Nanobody substitutions against a STAS domain protein

The surface this nanobody covers spans a set of largely nonpolar strand residues, a neighboring helix and loops bearing acidic side chains. It belongs to an anti-sigma-factor antagonist (STAS) domain protein from Bacillota. All structures and binding outcomes here are computed, not measured.

Target sequence: MSSRVPILKVDDYWVVAIEETLHDQSVIQFKEELLHNITGVAGKGLVIDISALEVVDSFVTRVLIEISRLAELLGLPFVLTGIKPAVAITLTEMGLDLRGMATALNLQKGLDKLKNLARMEQR

Starting nanobody: QVQLQESGGGLVQAGGSLRLSCAASGNSFLGYLMGWYRQAPGKEREFVAAIFSSGSTLYADSVKGRFTISRDNAKNTVYLQMNSLKPEDTAVYYCASMDRGYWGQGTQVTVSS

A model of the two together, with the target as the first chain:
């Protein structure tokens, strides 16, 4: 039975952690749900944590690329967190440009990074 | 079928501490995303803290620096250490497996001024 990827809203920030046992249909459902949320409901930023992933495939990588590009188009600050070294190599080989992407060591630091950016813009 | 049972609630003076526990039962381990929510009378349930199987944690701003969530996967238990308690922390606290959609029945925390 497919598990769902929960999408949390914490202090007006969207927060997602992706677990290793995703199936293609679950990834599609997650992408559709997330895109619906970030295009339809106001939020201050998005954090996606992948620290639980030991490996990534091209399907998950493509979804991450799509989310990153949509967040950029919407002006929604986006941070990818918990990227293990082997996973970083695989993501880069599959076409995710980590050089232009905000990253953080872990989920809380990613959320803090987004909150600090918001404070600087607000005064 | 998984059931979550909270414990450790009670009455405490402002400035005091409590440690909440949430034990999972059934044929499975804790979910990969465990959390605590709270609900005061007449208010909507609000997020307090979450912990992932990786050990990553998140806190609402209202509790950050005062509360600590932790998990012990071997014991199938999630903890919430609550320090520097304030009357505003008075609520029923619920443990949740957010990835599976299971909720505990709640434990009352009352902080007197």
């Amino acid at each position: 039975m497919s598990s769902r990827v929960p999408i949390l809203k914490v202090d007006d920030y969207w927060v997602v952690a992706i677990e290793e046992t995703l199936h293609d249909q679950s990834v599609i459902q997650f992408k559709e749900e997330l895109l619906h949320n970030i295009t339809g409901v106001a939020g201050k930023g998005l954090v996606i944590d992948i620290s639980a992933l030991e490996v990534v495939d091209s399907f998950v990588t493509r979804v991450l690329i799509e989310i990153s590009r949509l967040a950029e188009l919407l002006g929604l600050p986006f941070v990818l967190t918990g990227i293990k070294p082997a996973v970083a190599i695989t993501l880069t080989e599959m076409g995710l440009d980590l050089r232009g992407m905000a990253t953080a060591l872990n989920l809380q630091k990613g959320l803090d990074k987004l909150k600090n950016l918001a404070r600087m813009e607000q005064r | 079928q998984v059931q979550l049972q909270e414990s450790g609630g009670g009455l405490v003076q402002a400035g005091g501490s409590l440690r909440l526990s949430c034990a999972a039962s059934g044929n499975s381990f804790l979910g990969y995303l465990m959390g605590w929510y709270r609900q005061a009378p007449g208010k909507e349930r609000e997020f307090v803290a979450a912990i992932f199987s990786s050990g990553s944690t998140l806190y609402a701003d209202s509790v950050k620096g005062r509360f600590t969530i932790s998990r012990d996967n071997a014991k199938n238990t999630v903890y919430l250490q609550m320090n520097s308690l304030k009357p505003e922390d008075t609520a029923v606290y619920y443990c949740a497996s957010m990835d599976r959609g299971y909720w505990g029945q709640g434990t009352q925390v009352t902080v007197s001024s």

Residues are numbered sequentially along each chain, without an antibody numbering scheme. Each mutant is made from and compared with the template, meaning the best design so far.

Is L58E, in the binder's CDR2, affinity-enhancing, affinity-reducing or neutral?

Prediction: Affinity-reducing. Leu58 rests against the target's Val15, Leu107, Gln108 and Leu111, where strand meets helix. The mutant has no reliable modelled pose, plausibly because this mostly nonpolar patch cannot compensate a buried charge.

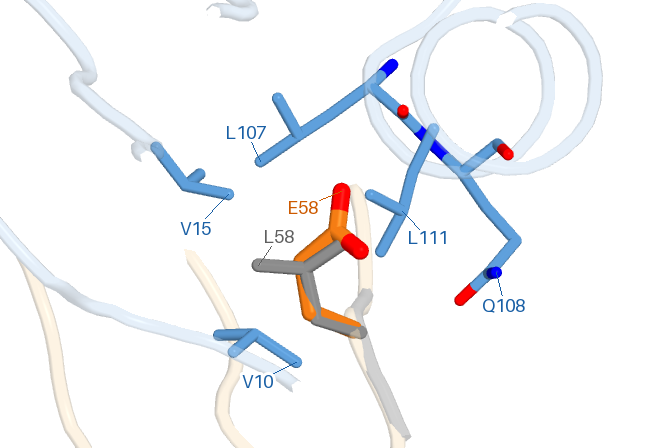
L58E is laid onto the template's pose, with the old side chain gray, the new one orange and target Val10, Val15, Leu107, Gln108 and Leu111 blue. Dashes in these pictures mark polar contacts in a single prediction; the text goes by what most predictions agree on, which may be fewer bonds.

Might the L58H mutant bind the target more poorly?

Prediction: Yes, poorer binding is expected. Histidine offers a flat, polar ring to the patch that leucine's branched hydrocarbon occupies. No dependable pose emerges, suggesting that avoiding a negative charge is not enough.

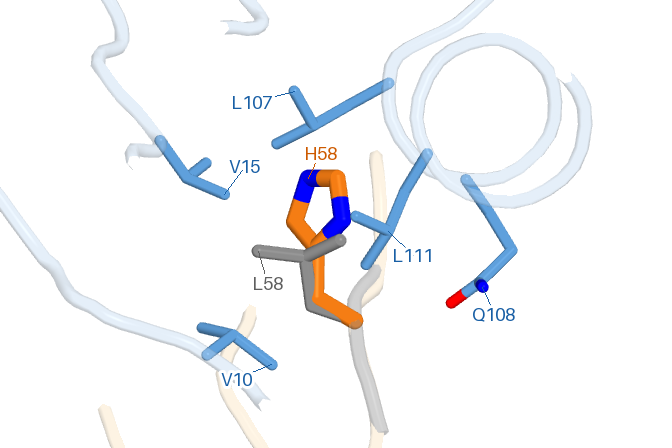
L58H is overlaid on the template's pose beside target Val15, Leu107 and Leu111.

Could Y32K with L58N boost affinity for the target?

Prediction: No, the pair likely reduces binding. Tyr32 in CDR1 only grazes target Glu19, whereas Leu58 is well seated on the nonpolar patch. The mutant cannot be placed with confidence. A polar amide at 58 is a reasonable suspect, but neither substitution is tested alone.

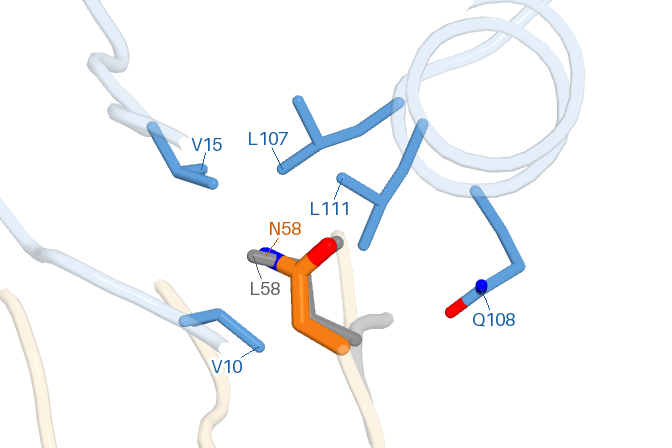
L58N is shown with target Val15, Leu107, Gln108 and Leu111.

Does Y59P enhance affinity, reduce it or leave it unchanged?

Prediction: It reduces affinity. Tyr59 in CDR2 hydrogen-bonds through its backbone to target Gln108. Proline lacks an amide hydrogen and restricts the main chain, so it may disturb that arrangement, although the mutant's pose is too uncertain to tell.

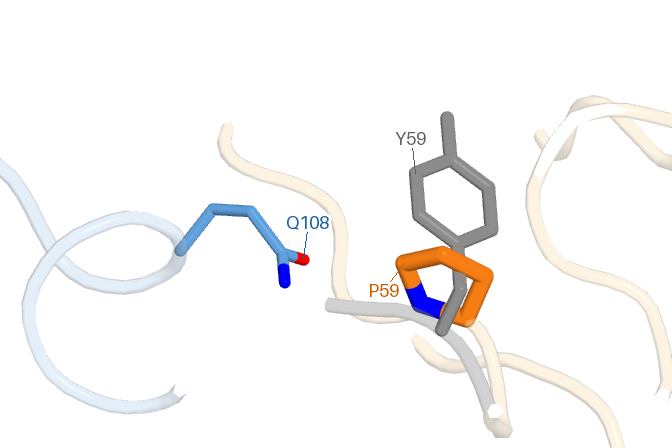
Y59P appears beside target Gln108.

Might Y59L be expected to weaken binding?

Prediction: No; it should bind better. Leu59 keeps the backbone hydrogen bond to target Gln108, and binder Ser54 gains one to target Glu19. The contact at 59 is unchanged, so the benefit may come indirectly from how CDR2 settles. This mutant becomes the template.

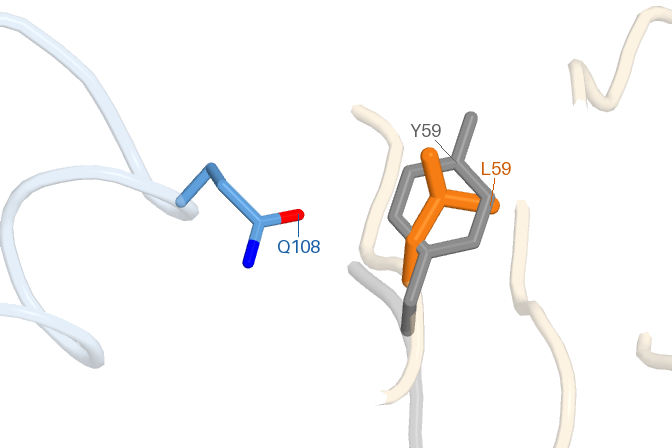
Y59L appears beside target Gln108.

Could L33R together with F52Y strengthen binding?

Prediction: No, it likely reduces binding greatly. Leu33 in CDR1 lies against target Pro6 and Leu8, and Phe52 in CDR2 against target Ala17 and Leu107. No trustworthy pose results. Adding a charge and a hydroxyl to these nonpolar contacts probably carries a dehydration cost, though the share of each is unknown.

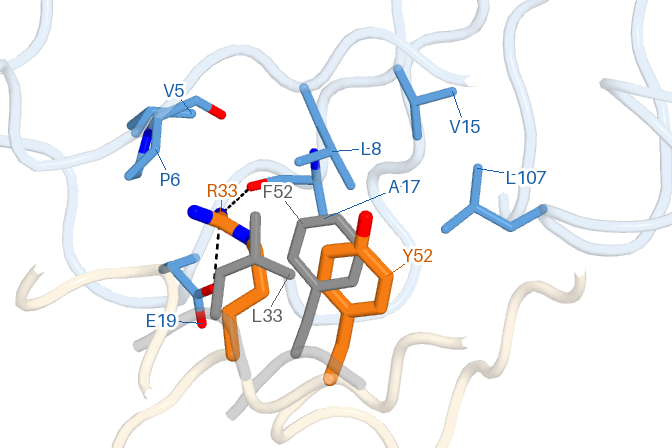
L33R and F52Y are shown with target Pro6, Leu8, Ala17 and Leu107.

Is S53I with S56E affinity-enhancing, affinity-reducing or neutral?

Prediction: Roughly neutral. In CDR2, Ile53 gives up serine's hydrogen bond to target Glu19 and finds no lasting partner. Glu56 trades bonds to target Asp49 and Ser51 for one to the backbone of target Leu107, while sitting near the like charge of Asp49.

Elsewhere, binder Ser54 loses its Glu19 bond, binder Leu58 exchanges target Val10 and Leu111 for Leu107, and binder Asp61 gains packing and a backbone bond with target Asp11. Gains and losses seem to cancel, and the template stays.

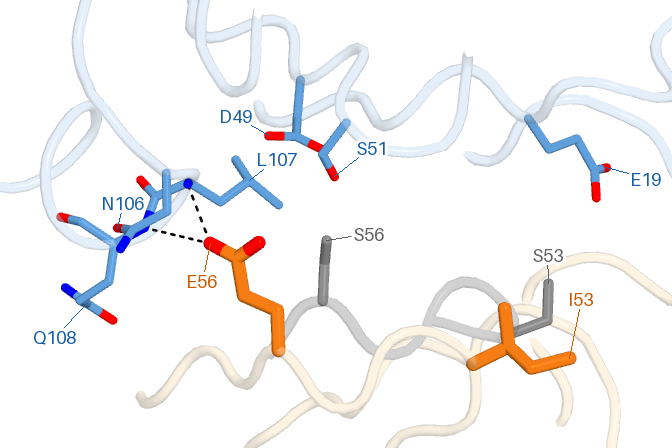
S53I and S56E are shown with target Glu19, Asp49, Ser51 and Leu107.

Might the L58F mutant bind less well?

Prediction: Yes, poorer binding is expected. In this template Leu58 touches target Val10, Val15, Gln108 and Leu111. Phenylalanine is also hydrophobic yet yields no reliable pose, which suggests that size and shape matter here alongside polarity.

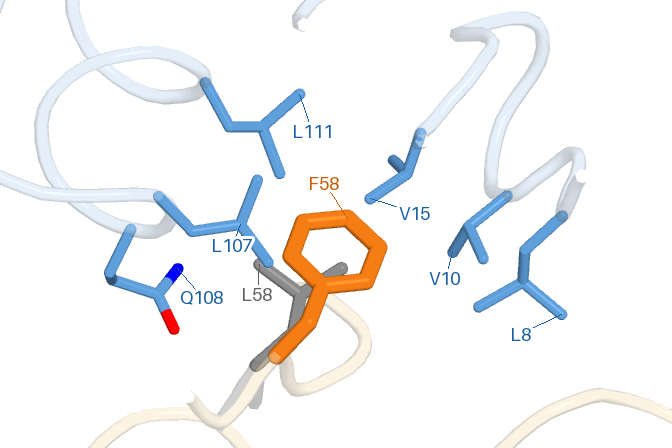
L58F is shown among target Val10, Val15, Gln108 and Leu111.

Could S53T with L58N raise affinity?

Prediction: No, binding likely falls sharply. Threonine retains a hydroxyl like the one Ser53 offers target Glu19, but asparagine removes leucine's nonpolar surface. With no dependable pose, the cause is uncertain, though both mutants containing L58N fare poorly.

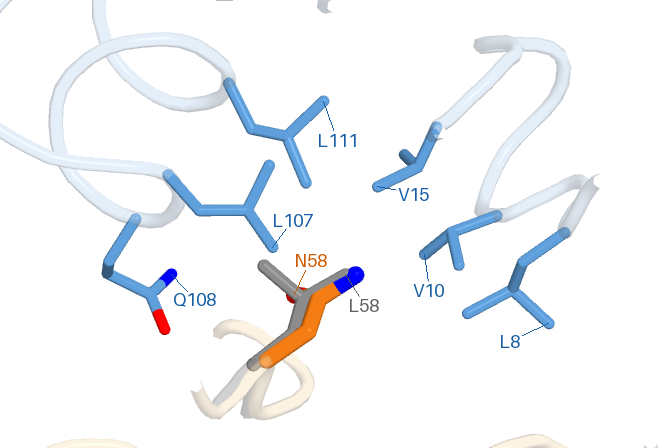
L58N is laid onto the template's pose near target Val10, Val15 and Leu111.

How should F52G be classed: enhancing, reducing or neutral?

Prediction: Affinity-reducing. The ring of binder Phe52 reaches both Ala17 on a target strand and Leu107 on the target helix. Glycine removes the whole side chain, and the mutant's placement is unresolved. A gap over this nonpolar surface, perhaps together with a more flexible CDR2, could account for the loss.

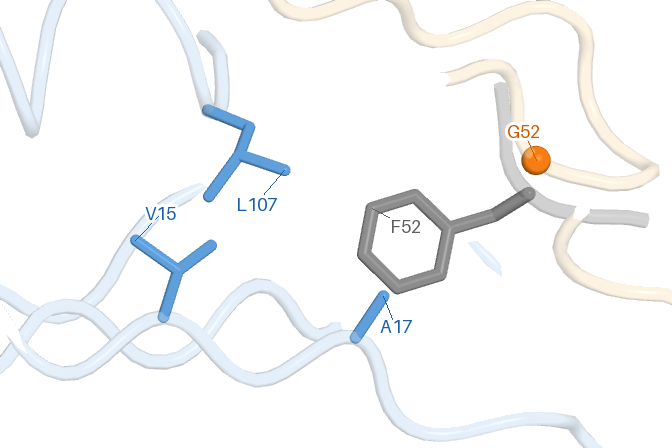
F52G is shown with target Val15, Ala17 and Leu107.

Might S53N with L58F be expected to bind the target more poorly?

Prediction: Yes, poorer binding is expected. The pair alters both the serine bonded to target Glu19 and the leucine facing the target helix, and no convincing complex is modelled. L58F alone is already unfavorable, and Asn53 does not rescue it.

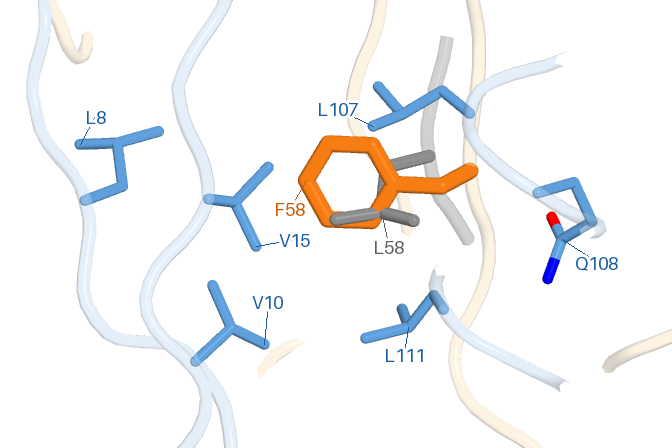
L58F appears with target Val10, Val15, Leu107, Gln108 and Leu111.

Could Y32I with L59I boost the binder's affinity?

Prediction: No, binding likely stays level. In this template, Tyr32 leans on target Pro6 and Glu19 and hydrogen-bonds to the Glu19 backbone. Ile32 keeps the packing but not the bond. Ile59 preserves the backbone bond to target Gln108, while binder Lys64 loses its contact with that glutamine.

The level result suggests that the tyrosine hydroxyl is dispensable, although the two substitutions could be offsetting each other. Neither is carried forward.

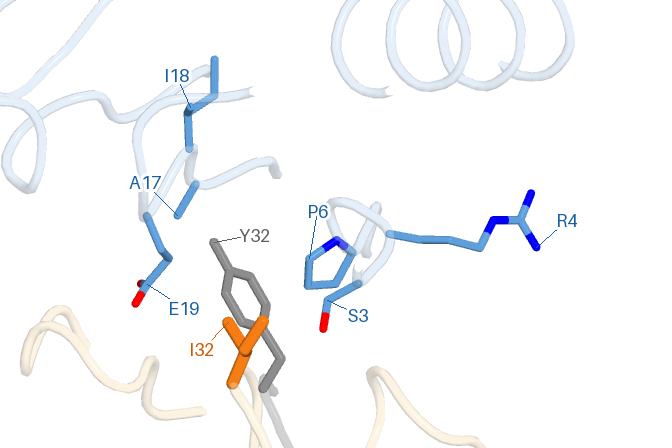
Y32I is shown near target Arg4, Pro6 and Glu19.

Is Y32L with S53P affinity-enhancing, affinity-reducing or neutral?

Prediction: Strongly affinity-enhancing. Leu32 holds no consistent contact with the target, but Pro53, in place of serine's hydrogen bond, settles against target Pro6 and Glu19, the tyrosine's former partners. Binder Phe52 gains contact with target Leu8 and Val16. Meanwhile binder Ser54 loses its backbone bond to Glu19, and binder Leu58 no longer reaches target Val10.

The design improves despite shedding hydrogen bonds, possibly because a stiffer CDR2 and a smaller residue at 32 allow closer nonpolar packing. The credit belongs to the pair, and both substitutions enter the template.

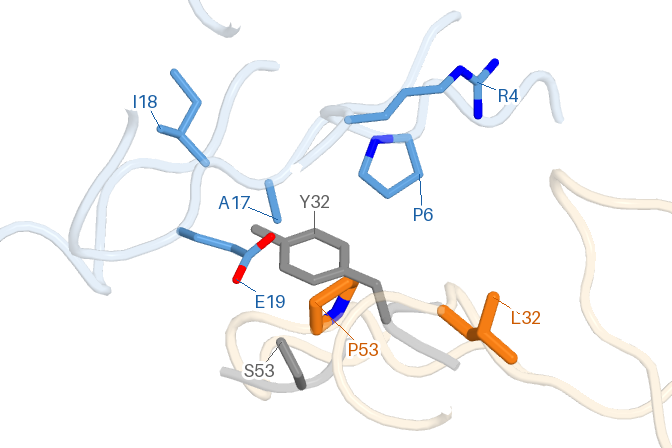
Y32L and S53P are shown with target Arg4, Pro6, Ala17 and Glu19.

Might L59Y, which restores the starting residue, weaken binding?

Prediction: Yes, poorer binding is expected. Tyr59 keeps the backbone bond to target Gln108 and even adds packing against it, so the contacts do not explain the decline. The result does agree with the earlier Y59L mutant: leucine is preferred to tyrosine in both backgrounds.

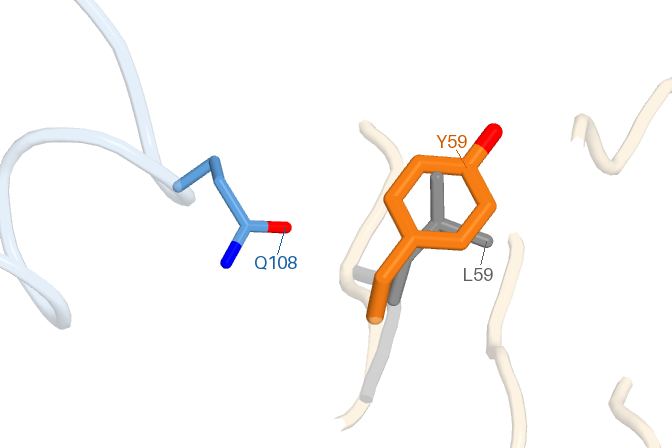
L59Y appears beside target Gln108.

Could L58Y with L59Y strengthen binding to the target?

Prediction: No, it likely reduces binding by a wide margin. Tyr58 retains leucine's contacts with target Gln108 and Leu111, loses Val15 and picks up Val10 and Leu107. Tyr59 keeps the backbone bond to Gln108.

L59Y alone is less damaging on this template, so Tyr58 probably adds a penalty of its own. As with histidine and phenylalanine, a flat ring may fit this patch less well than leucine does, even when it touches the surrounding residues.

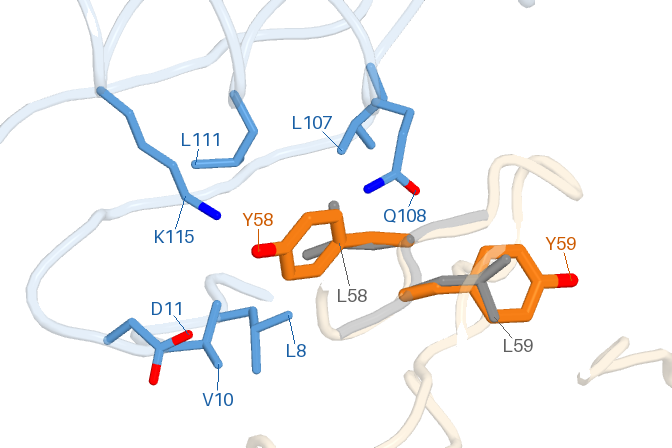
L58Y and L59Y are shown with target Val10, Leu107, Gln108 and Leu111.

Does L59S with M98F enhance affinity, reduce it or leave it unchanged?

Prediction: It reduces affinity. Ser59 maintains the backbone bond to target Gln108, and Phe98 in CDR3 rests on target Leu8 just as methionine does. These unchanged partners leave the loss unexplained. A small polar residue may support CDR2 less well, or a rigid ring may adapt to Leu8 less readily than a flexible chain, but the pair cannot distinguish these possibilities.

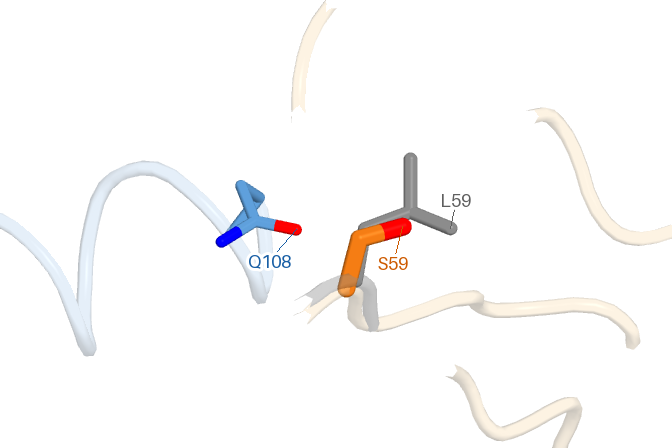
L59S appears beside target Gln108.

Might the P53N mutant be expected to bind more poorly?

Prediction: Yes, weaker binding is expected. Asn53 makes a backbone hydrogen bond to target Glu19 but gives up proline's packing against target Pro6 and Glu19. Binder Leu32 now touches Pro6, while binder Phe52 loses target Leu8 and Val16. This single substitution suggests that proline helps seat the neighboring phenylalanine, and that the new contacts do not repay what is lost.

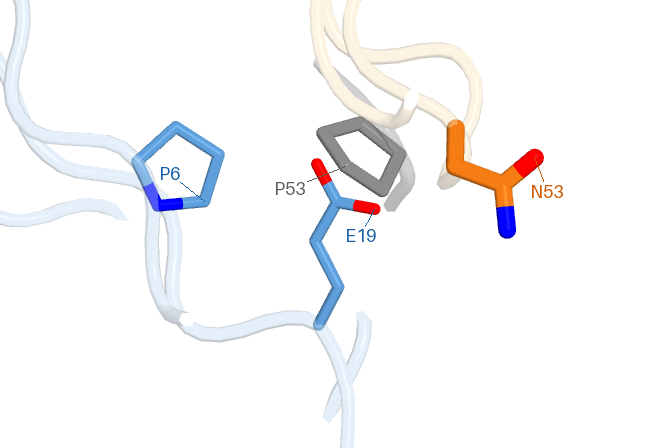
P53N is shown with target Pro6 and Glu19.

Could P53R with S54K boost affinity for the target?

Prediction: Yes, it likely boosts binding. Arg53 replaces proline's packing with a backbone hydrogen bond to target Glu19 and a salt bridge to target Glu20. Where Ser54 only brushes target Ala17, Ile18, Glu19 and Ala52, Lys54 lies against Glu19 and Ala52. It also hydrogen-bonds to Glu19 through its own backbone and bonds to that glutamate's main chain.

Binder Leu32 gains target Arg4 and Pro6, and binder Phe52 exchanges target Leu8 and Val16 for Pro6. P53N gives up the same Phe52 contacts and fares worse, so the difference plausibly lies in long, positively charged side chains meeting an acidic loop. Neither substitution is tested alone, and both are kept.

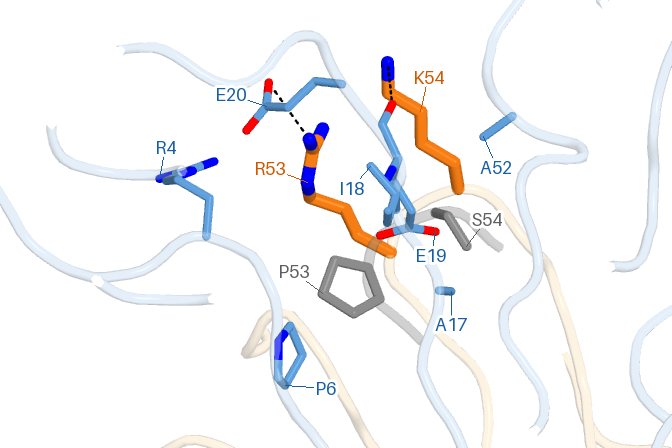
P53R and S54K are shown with target Pro6, Glu19, Glu20 and Ala52.

This last mutant is the best design overall. It differs from the starting nanobody by Y32L, S53R, S54K and Y59L, is predicted to bind far better, and has a confidently modelled interface.

Final nanobody: QVQLQESGGGLVQAGGSLRLSCAASGNSFLGLLMGWYRQAPGKEREFVAAIFRKGSTLLADSVKGRFTISRDNAKNTVYLQMNSLKPEDTAVYYCASMDRGYWGQGTQVTVSS

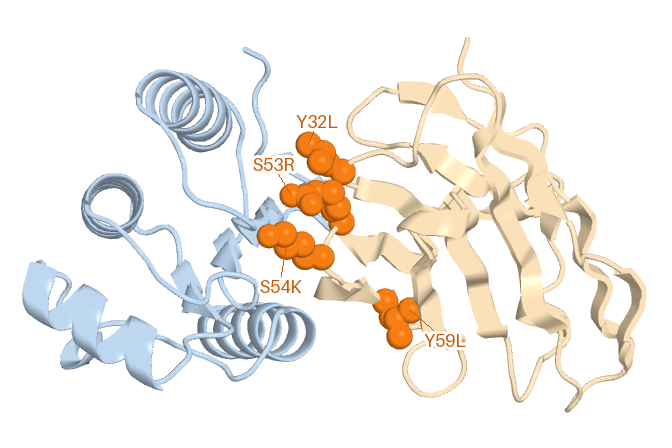
The whole final complex is shown with the target pale blue, the binder pale orange and the side chains that differ from the start as orange spheres.

Against this target, the predictions favor a nonpolar center with polar and charged contacts around it. Binder Leu58 covers target Val10, Val15, Leu107, Gln108 and Leu111, and every mutant that replaces it, whether with an acidic, polar or aromatic residue, does worse. Binder Phe52 lays its ring against target Pro6, Val15, Ala17 and Leu107. Binder Leu32, Leu33 and Met98 extend the hydrophobic contact along the target stretch from Arg4 to Leu8, and framework Phe47 rests on target Val10.

At the target's acidic Glu19 and Glu20 loop, the favored combination is arginine at binder position 53 with lysine at 54, while proline at 53 with leucine at 32 is the next best arrangement. Binder Ser56 supplies a hydroxyl to target Asp49 and Ser51. Position 59 meets target Gln108 through its backbone and does well with an aliphatic side chain such as leucine. Framework Asp61 and Lys64 form salt bridges with target Lys115 and Asp112, respectively, although Asp61 also lies near the like charge of Asp112 and neither position is varied.

The predictions argue against replacing Leu58, stripping the ring from position 52, pairing arginine at 33 with tyrosine at 52, pairing serine at 59 with phenylalanine at 98, and putting proline or tyrosine at 59. They favor leaving the hydrophobic center intact and presenting positive charge to the acidic loop beside it.